Biochemist: The target is an SCP2 domain-containing protein from Gammaproteobacteria.

Target sequence: MSVEFLSDEWFAKVKEIRDAAGDVSAPAALADLVINITVSGDGGEKALSLVGGMIEEGHRDEAPTTLILPPDLAKRIFIEGDQSAGMQGFMSGQIRIEGDMSKLMALQSAQPTDDQKQLMKQIQDITA

Starting minibinder: SPERERQREKWEAALAYAAILIRAAQREKRRRGGRLSPKMRRKLEELLGLVEQALREIPPETADEREARRRYRRVRRLIRRLLAN

Folding the sequences together gives this model.
């Protein structure tokens, strides 16, 4: 039972999954990491954030960094975990960074916890 | 120049994603007794192609460009080592 990425229904299901999981520990290197994501396509813009390595709805005011990218690329990178898509997106200019780039570099030093991997799997399973 | 600064940012951001995959592959090798799953091997092969493309595109003219090329060559060596077993 999958739903369209970034639909209202998708955000609701992601919230349900996050709420059911409760407190999920982030790796120490990511504990204070907040990156905003603007997904920009023909249908307009959607706001997400990466908090402690996990996706949340909306932007956080305190985030020093924003990534801007199209929807299909955002799905491949943040839902499917396709790091080659991230590299290709930056090299081709499809992804833009605003603000403090050093926060993106912090991702190099961290691995998701087992609990985060399970949470990501649940989100992947409901995303069309 | 602003254009050169933007290019440096592109190269650095792309390397961040490469590093994430490489660390995941190294962890998988430790977990699997020196072996990589076929899925991870395909991901690394794709990443290797992108790294080689970057090395063709980054000119060797400025100090920043030469440093970026050194980092990409190091990443290429790491990927090749991971794929060798």
């Amino acid at each position: 039972m999958s739903v369209e990425f970034l639909s209202d229904e998708w955000f609701a299901k992601v919230k349900e999954i996050r709420d059911a999981a409760g407190d999920v520990s982030a790796p120490a290197a990511l504990a204070d990491l907040v990156i905003n994501i603007t997904v920009s396509g023909d249908g307009g813009e959607k706001a997400l954030s990466l908090v402690g390595g996990m996706i949340e709805e909306g932007h956080r005011d305190e985030a020093p960094t924003t990534l801007i990218l199209p929807p299909d690329l955002a799905k491949r990178i943040f839902i499917e975990g396709d790091q080659s898509a991230g590299m290709q997106g930056f090299m081709s200019g499809q992804i833009r960074i605003e603000g403090d780039m050093s926060k993106l570099m912090a991702l190099q030093s961290a691995q998701p916890t087992d609990d985060q991997k399970q949470l990501m799997k649940q989100i992947q399973d409901i995303t069309a | 120049s602003p254009e050169r600064e933007r290019q440096r940012e592109k190269w650095e951001a792309a390397l961040a994603y490469a590093a994430i995959l490489i660390r995941a592959a190294q962890r998988e090798k430790r977990r699997r007794g020196g072996r990589l799953s076929p899925k991870m091997r395909r991901k690394l092969e794709e990443l290797l192609g992108l790294v080689e493309q970057a090395l063709r595109e980054i000119p060797p003219e400025t100090a920043d460009e030469r440093e970026a090329r050194r980092r990409y060559r190091r990443v290429r060596r790491l990927i090749r080592r991971l794929l060798a077993n």

Structural biologist: Nothing here is measured; every structure and effect on binding is a model's prediction.

Biochemist: Is changing the binder's Ile20 to Ala likely to gain or lose affinity?

Structural biologist: A large gain is predicted, making this the current lead. In helix 1, Ile20 lies against target Gln83 and Leu107, whereas alanine only grazes target Gln108. Binder Tyr17 now meets that glutamine and binder Ala19 leaves it. Less bulk may let the helix settle better.

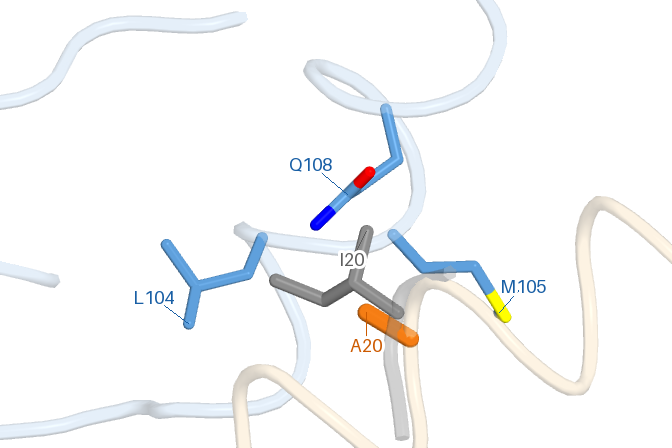
Ile20 to Ala, with the old side chain gray, the new one orange, and target Leu104, Met105 and Gln108 blue. These views use one predicted model apiece and draw its polar contacts as dashes; only those that persist from model to model count as bonds in the text.

Biochemist: Suppose we add Glu12 to Tyr and Ala14 to Ile. Is it a poorer binder?

Structural biologist: Yes, predicted to be far poorer. The positions still touch target Met101 and Met91 respectively, but the binder shifts and its Tyr17 loses target Phe90 and Gln108. Either larger side chain could be responsible.

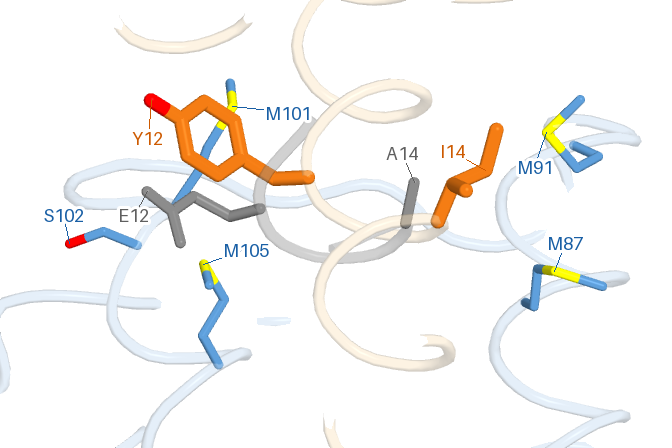
Glu12 to Tyr and Ala14 to Ile, with target Met87, Met91 and Met101.

Biochemist: So if I introduce Asn85 to Asp, does binding go down?

Structural biologist: No, predicted binding holds steady, and we keep asparagine. Neither version of the binder's last residue makes lasting contact with the target.

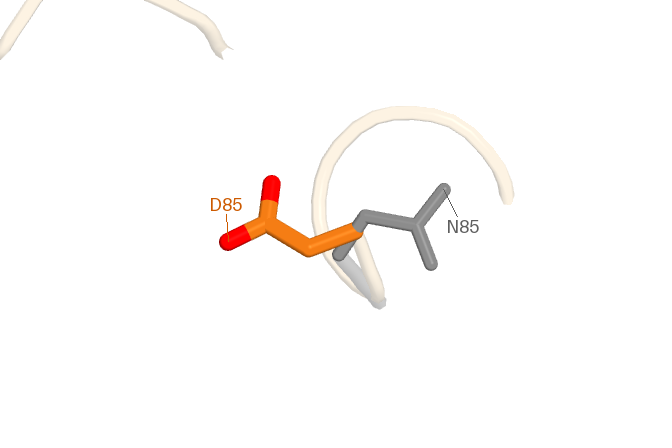
Asn85 to Asp, with no target residue nearby.

Biochemist: Tell me whether Ala13 to Trp leaves binding better or worse.

Structural biologist: Far worse, by prediction. Ala13 rests on target Phe90, and with tryptophan the binder cannot be placed reliably. The large ring probably lacks room.

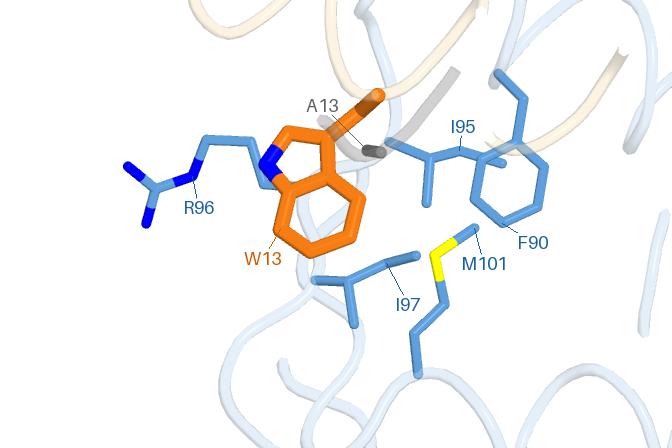
Ala13 to Trp, with target Phe90, Ile97 and Met101.

Biochemist: Is Ala14 to Thr likely to gain or lose affinity?

Structural biologist: It is expected to lose a great deal. Ala14 touches target Met91, while the variant has no dependable binding position. Threonine's branched, polar side chain may suit neither the helix nor this greasy contact.

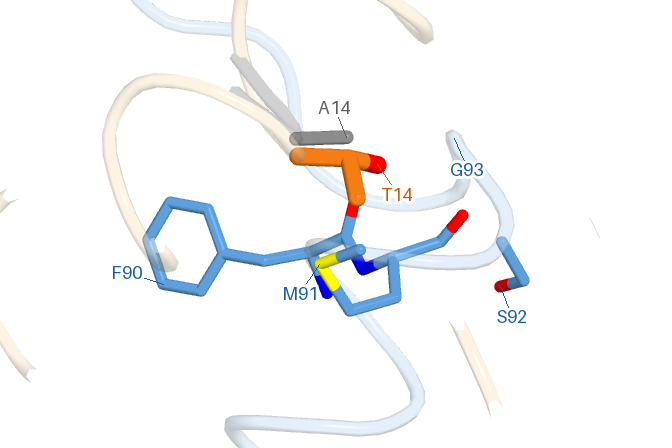
Ala14 to Thr, overlaid on the earlier pose beside target Phe90 and Met91.

Biochemist: Suppose we change Tyr17 to Leu. Does the binder get poorer?

Structural biologist: Yes, much poorer in the model. The tyrosine spans target Gly86, Met87, Phe90 and Gln108, and no clear pose emerges with leucine, which probably cannot cover the same surface.

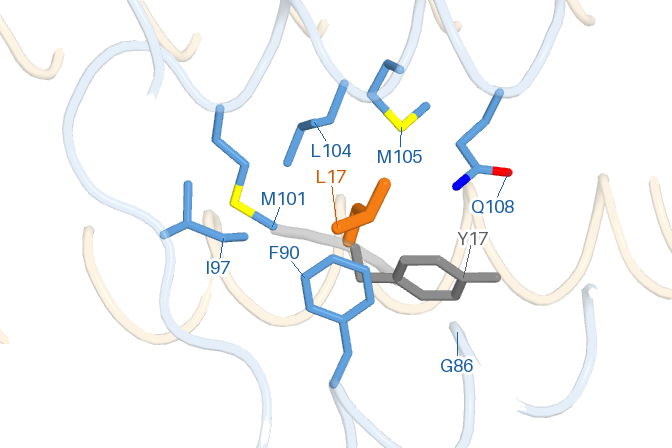
Tyr17 to Leu, with target Gly86, Phe90 and Gln108.

Biochemist: If I introduce Lys10 to Arg and Ala24 to Glu, does binding drop?

Structural biologist: No, predicted binding rises, and both join Ala20 in the current lead. Lys10 only brushes target Phe90 and Gly93, whereas arginine packs against that ring, as its flat charged tip is suited to do. Binder Ala54 also gains target Met91. Position 24 has no steady contact either way, but this round cannot apportion the credit.

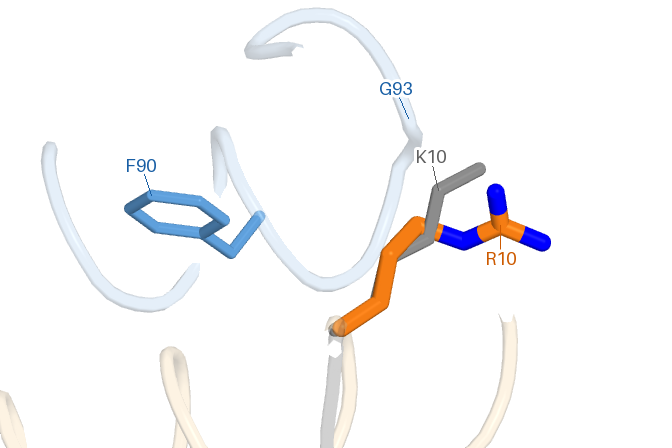
Lys10 to Arg, with target Phe90 and Gly93.

Biochemist: Does Leu21 to His bind better or worse than the current lead?

Structural biologist: Far worse, the model says. Leucine leans on target Gln83, while histidine merely skims it and Gln108. The binder shifts, its Arg10 losing target Phe90 and its Trp11 losing target Met91. Leucine may help hold the helix in place.

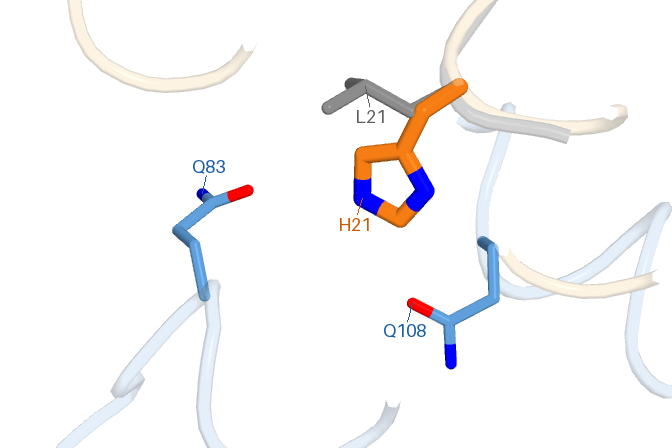
Leu21 to His, with target Gln83 and Gln108.

Biochemist: Would Ala13 to Phe gain or lose affinity?

Structural biologist: A large loss is predicted. The ring keeps target Phe90 and adds Ile97, Met101, Leu104 and Met105. However, binder Arg23 loses its hydrogen bond to the target's Gln108 backbone, and binder Glu12 and Arg27 lose contacts too. The extra bulk may prop the helix away.

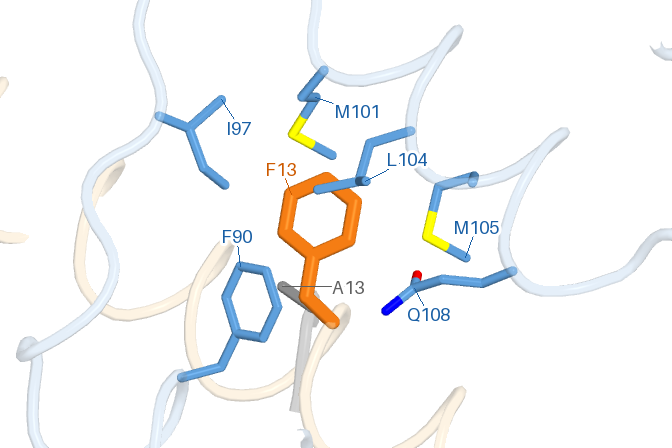
Ala13 to Phe, with target Phe90, Ile97 and Leu104.

Biochemist: Suppose Arg27 to His and Leu50 to Tyr are present. A poorer binder?

Structural biologist: Yes, computed to be far poorer. Position 27 lets go of target Gln111. In helix 2, position 50 keeps target Met87 and Gln88 but trades Ser84 for Met91, and the pose moves. Neither substitution can be blamed alone.

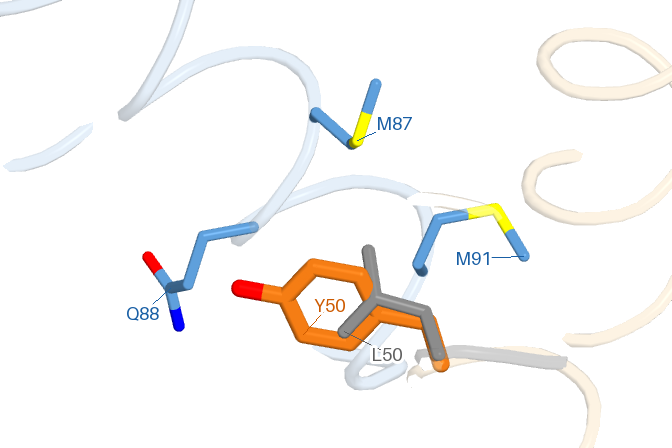
Leu50 to Tyr, with target Met87, Gln88 and Met91.

Biochemist: So if I introduce Ala54 to Ile, does binding go down?

Structural biologist: Yes, predicted binding drops sharply. Alanine sits against target Met91, and isoleucine leaves no trustworthy pose, suggesting that space is tight here.

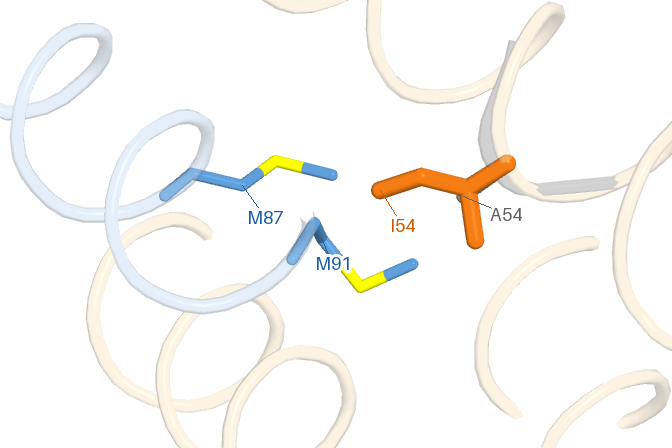
Ala54 to Ile, overlaid on the earlier pose beside target Met87 and Met91.

Biochemist: Tell me whether Ile58 to Leu is better or worse.

Structural biologist: Far worse in the prediction. This loop position loses a faint touch on target Met91, which also parts from binder Ala14 and meets binder Gln53. Those small changes do not readily explain so large a loss.

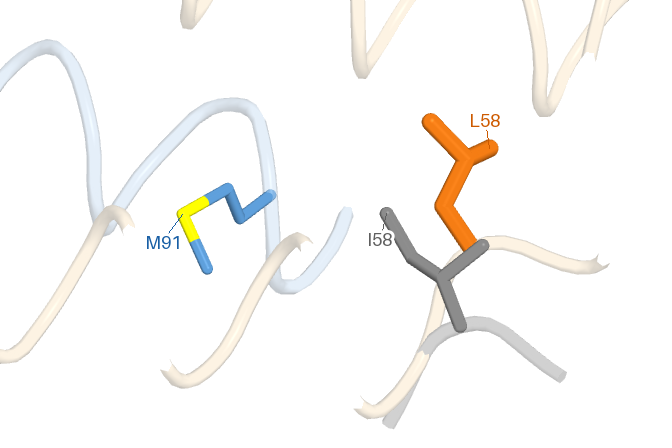
Ile58 to Leu, with target Met91.

Biochemist: Is Glu9 to Trp likely to gain or lose affinity?

Structural biologist: It is expected to lose affinity. Glutamate touches target Met101, and tryptophan adds Ser102 and Met105. Yet binder Glu12 loses target Met101 and binder Ala16 loses target Met105, so the ring may gain its contacts at its neighbors' expense.

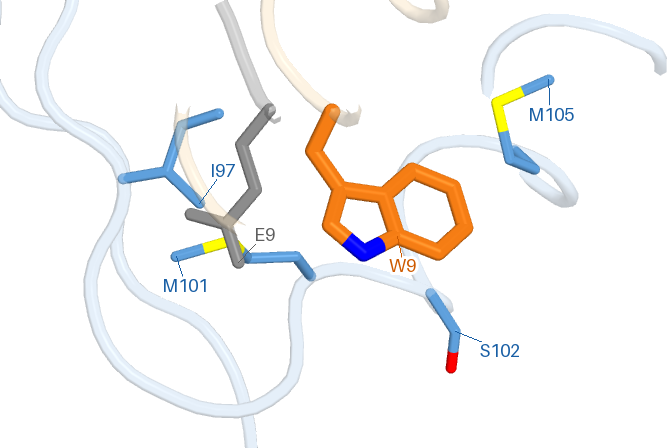
Glu9 to Trp, with target Met101, Ser102 and Met105.

Biochemist: Suppose we change Trp11 to Arg and Ala54 to Lys. Is binding poorer?

Structural biologist: Yes, modelled binding is poorer. Both original residues press on target Met91; in the shifted pose, arginine has no stable contact and lysine hardly reaches it. Charged groups plausibly suit methionine less well, though their separate effects are unknown.

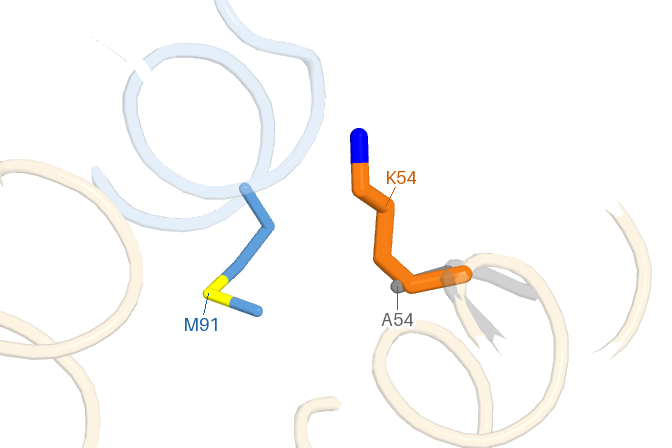
Ala54 to Lys, with target Met91.

Biochemist: If I introduce Ala13 to Gln and Gln26 to Glu, does binding fall?

Structural biologist: Yes, it is predicted to fall. Where alanine simply rests on target Phe90, glutamine hydrogen-bonds to the target backbone at Phe90, Ile95 and Ile97, but in a different pose. Position 26 has no lasting contact before or after. The new bonds may not repay the rearrangement.

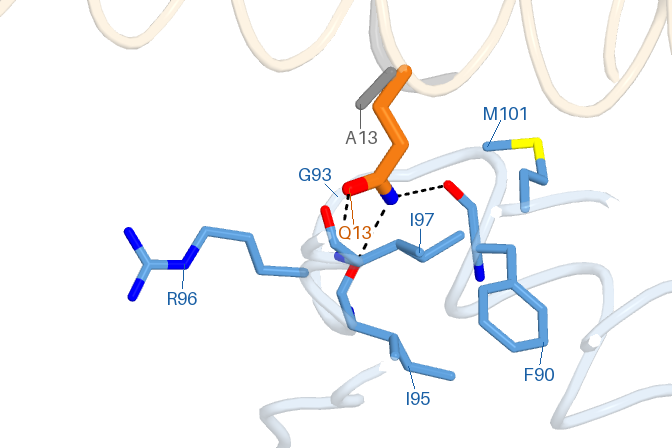
Ala13 to Gln, with target Phe90, Ile95 and Ile97.

Biochemist: Is Ala13 to Gln with Tyr72 to Phe better or worse than the current lead?

Structural biologist: Far worse, as computed. Glutamine keeps target Phe90 and bonds to the target's Ile97 backbone. In helix 3, position 72 leaves target Met87 and only grazes Met91. The binder shifts, and its Glu9 and Glu12 lose target Met101. Both substitutions may contribute.

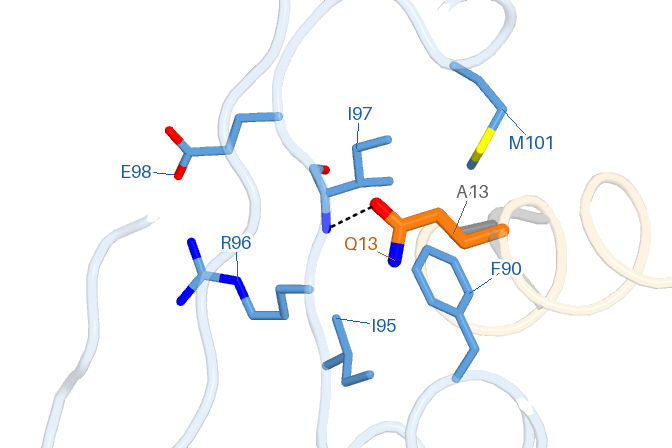
Ala13 to Gln, with target Phe90, Ile97 and Met101.

Biochemist: Would Leu50 to His gain or lose affinity?

Structural biologist: A loss is predicted. Like tyrosine here, histidine exchanges target Ser84 for Met91 while the pose shifts, and binder Glu9, Arg10 and Trp11 lose contacts. Leucine's nonpolar shape seems to fit better than either ring.

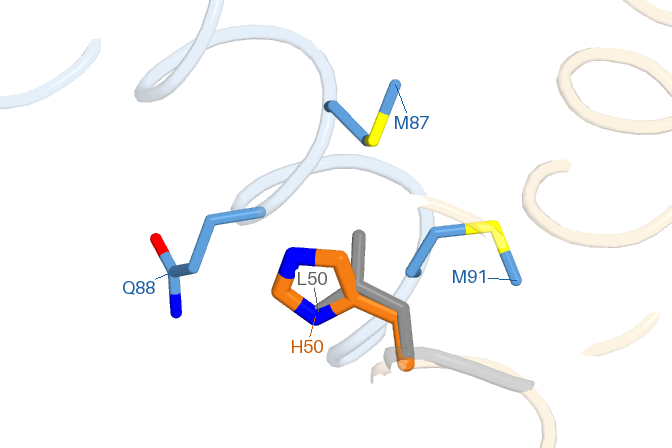
Leu50 to His, with target Met87, Gln88 and Met91.

Biochemist: Suppose Ala14 to Met is present. Is the binder poorer?

Structural biologist: Yes, far poorer by prediction, with no convincing pose. Alanine nestles against target Met87 and Met91. Methionine is unbranched and nonpolar, so size is the likeliest problem it shares with threonine and isoleucine.

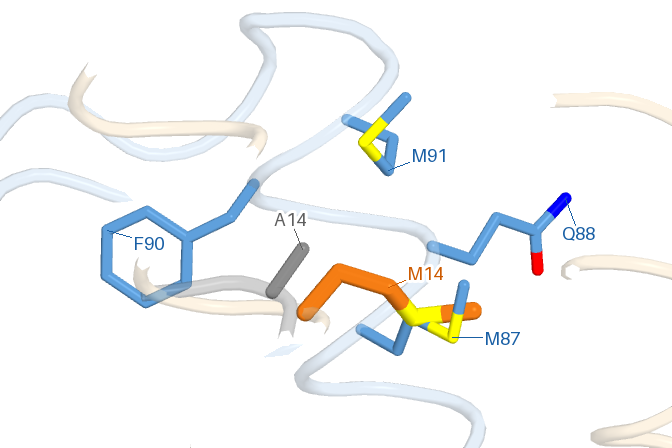
Ala14 to Met, overlaid on the earlier pose beside target Met87 and Met91.

Biochemist: So if I introduce Leu21 to Val, does binding go down?

Structural biologist: Yes, modelled binding drops steeply. Valine loses target Gln83 and scarcely touches Gln108. As with histidine, the binder moves and its Arg10 and Trp11 lose their partners. This position appears to need leucine's reach and shape.

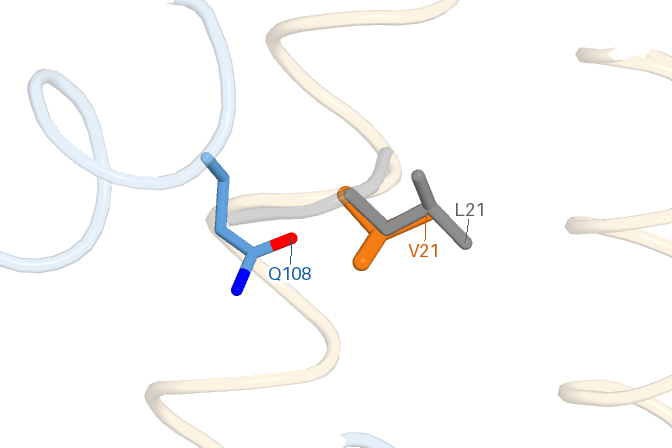
Leu21 to Val, with target Gln108.

Biochemist: Which design comes out best overall?

Structural biologist: The one carrying Ile20 to Ala, Lys10 to Arg and Ala24 to Glu, which is predicted to bind far better than the start, with a confidently modelled interface.

Final sequence: SPERERQRERWEAALAYAAALIREAQREKRRRGGRLSPKMRRKLEELLGLVEQALREIPPETADEREARRRYRRVRRLIRRLLAN

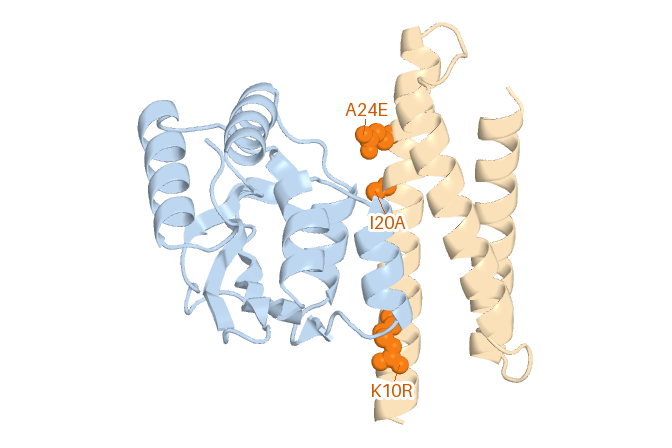
The final complex, with the target pale blue, the binder pale orange and the substituted side chains as orange spheres.

Biochemist: What does this target want from a binder?

Structural biologist: The predictions favor close, largely nonpolar packing around target Met87, Phe90 and Met91. On binder helix 1, that means a broad aromatic Tyr17, small alanines at 13, 14 and 20, and Leu21 against target Gln83. Binder Trp11 and a small Ala54 cover target Met91, while binder Leu50, Val51 and Tyr72 cover target Met87. Ile58 is worth keeping, though the reason is unclear.

Around that center, the favored design uses long polar side chains: Arg10 on target Phe90, Glu9 and Glu12 on target Met101, Arg23 bonding to the target's Gln108 backbone, and Arg27 on target Gln111.

The predictions argue against bulk at binder positions 13, 14, 20 and 54, rings at 9 and 50, and probably charges beside target Met91. They also disfavor giving one residue more contacts when the rest of the interface loses its fit.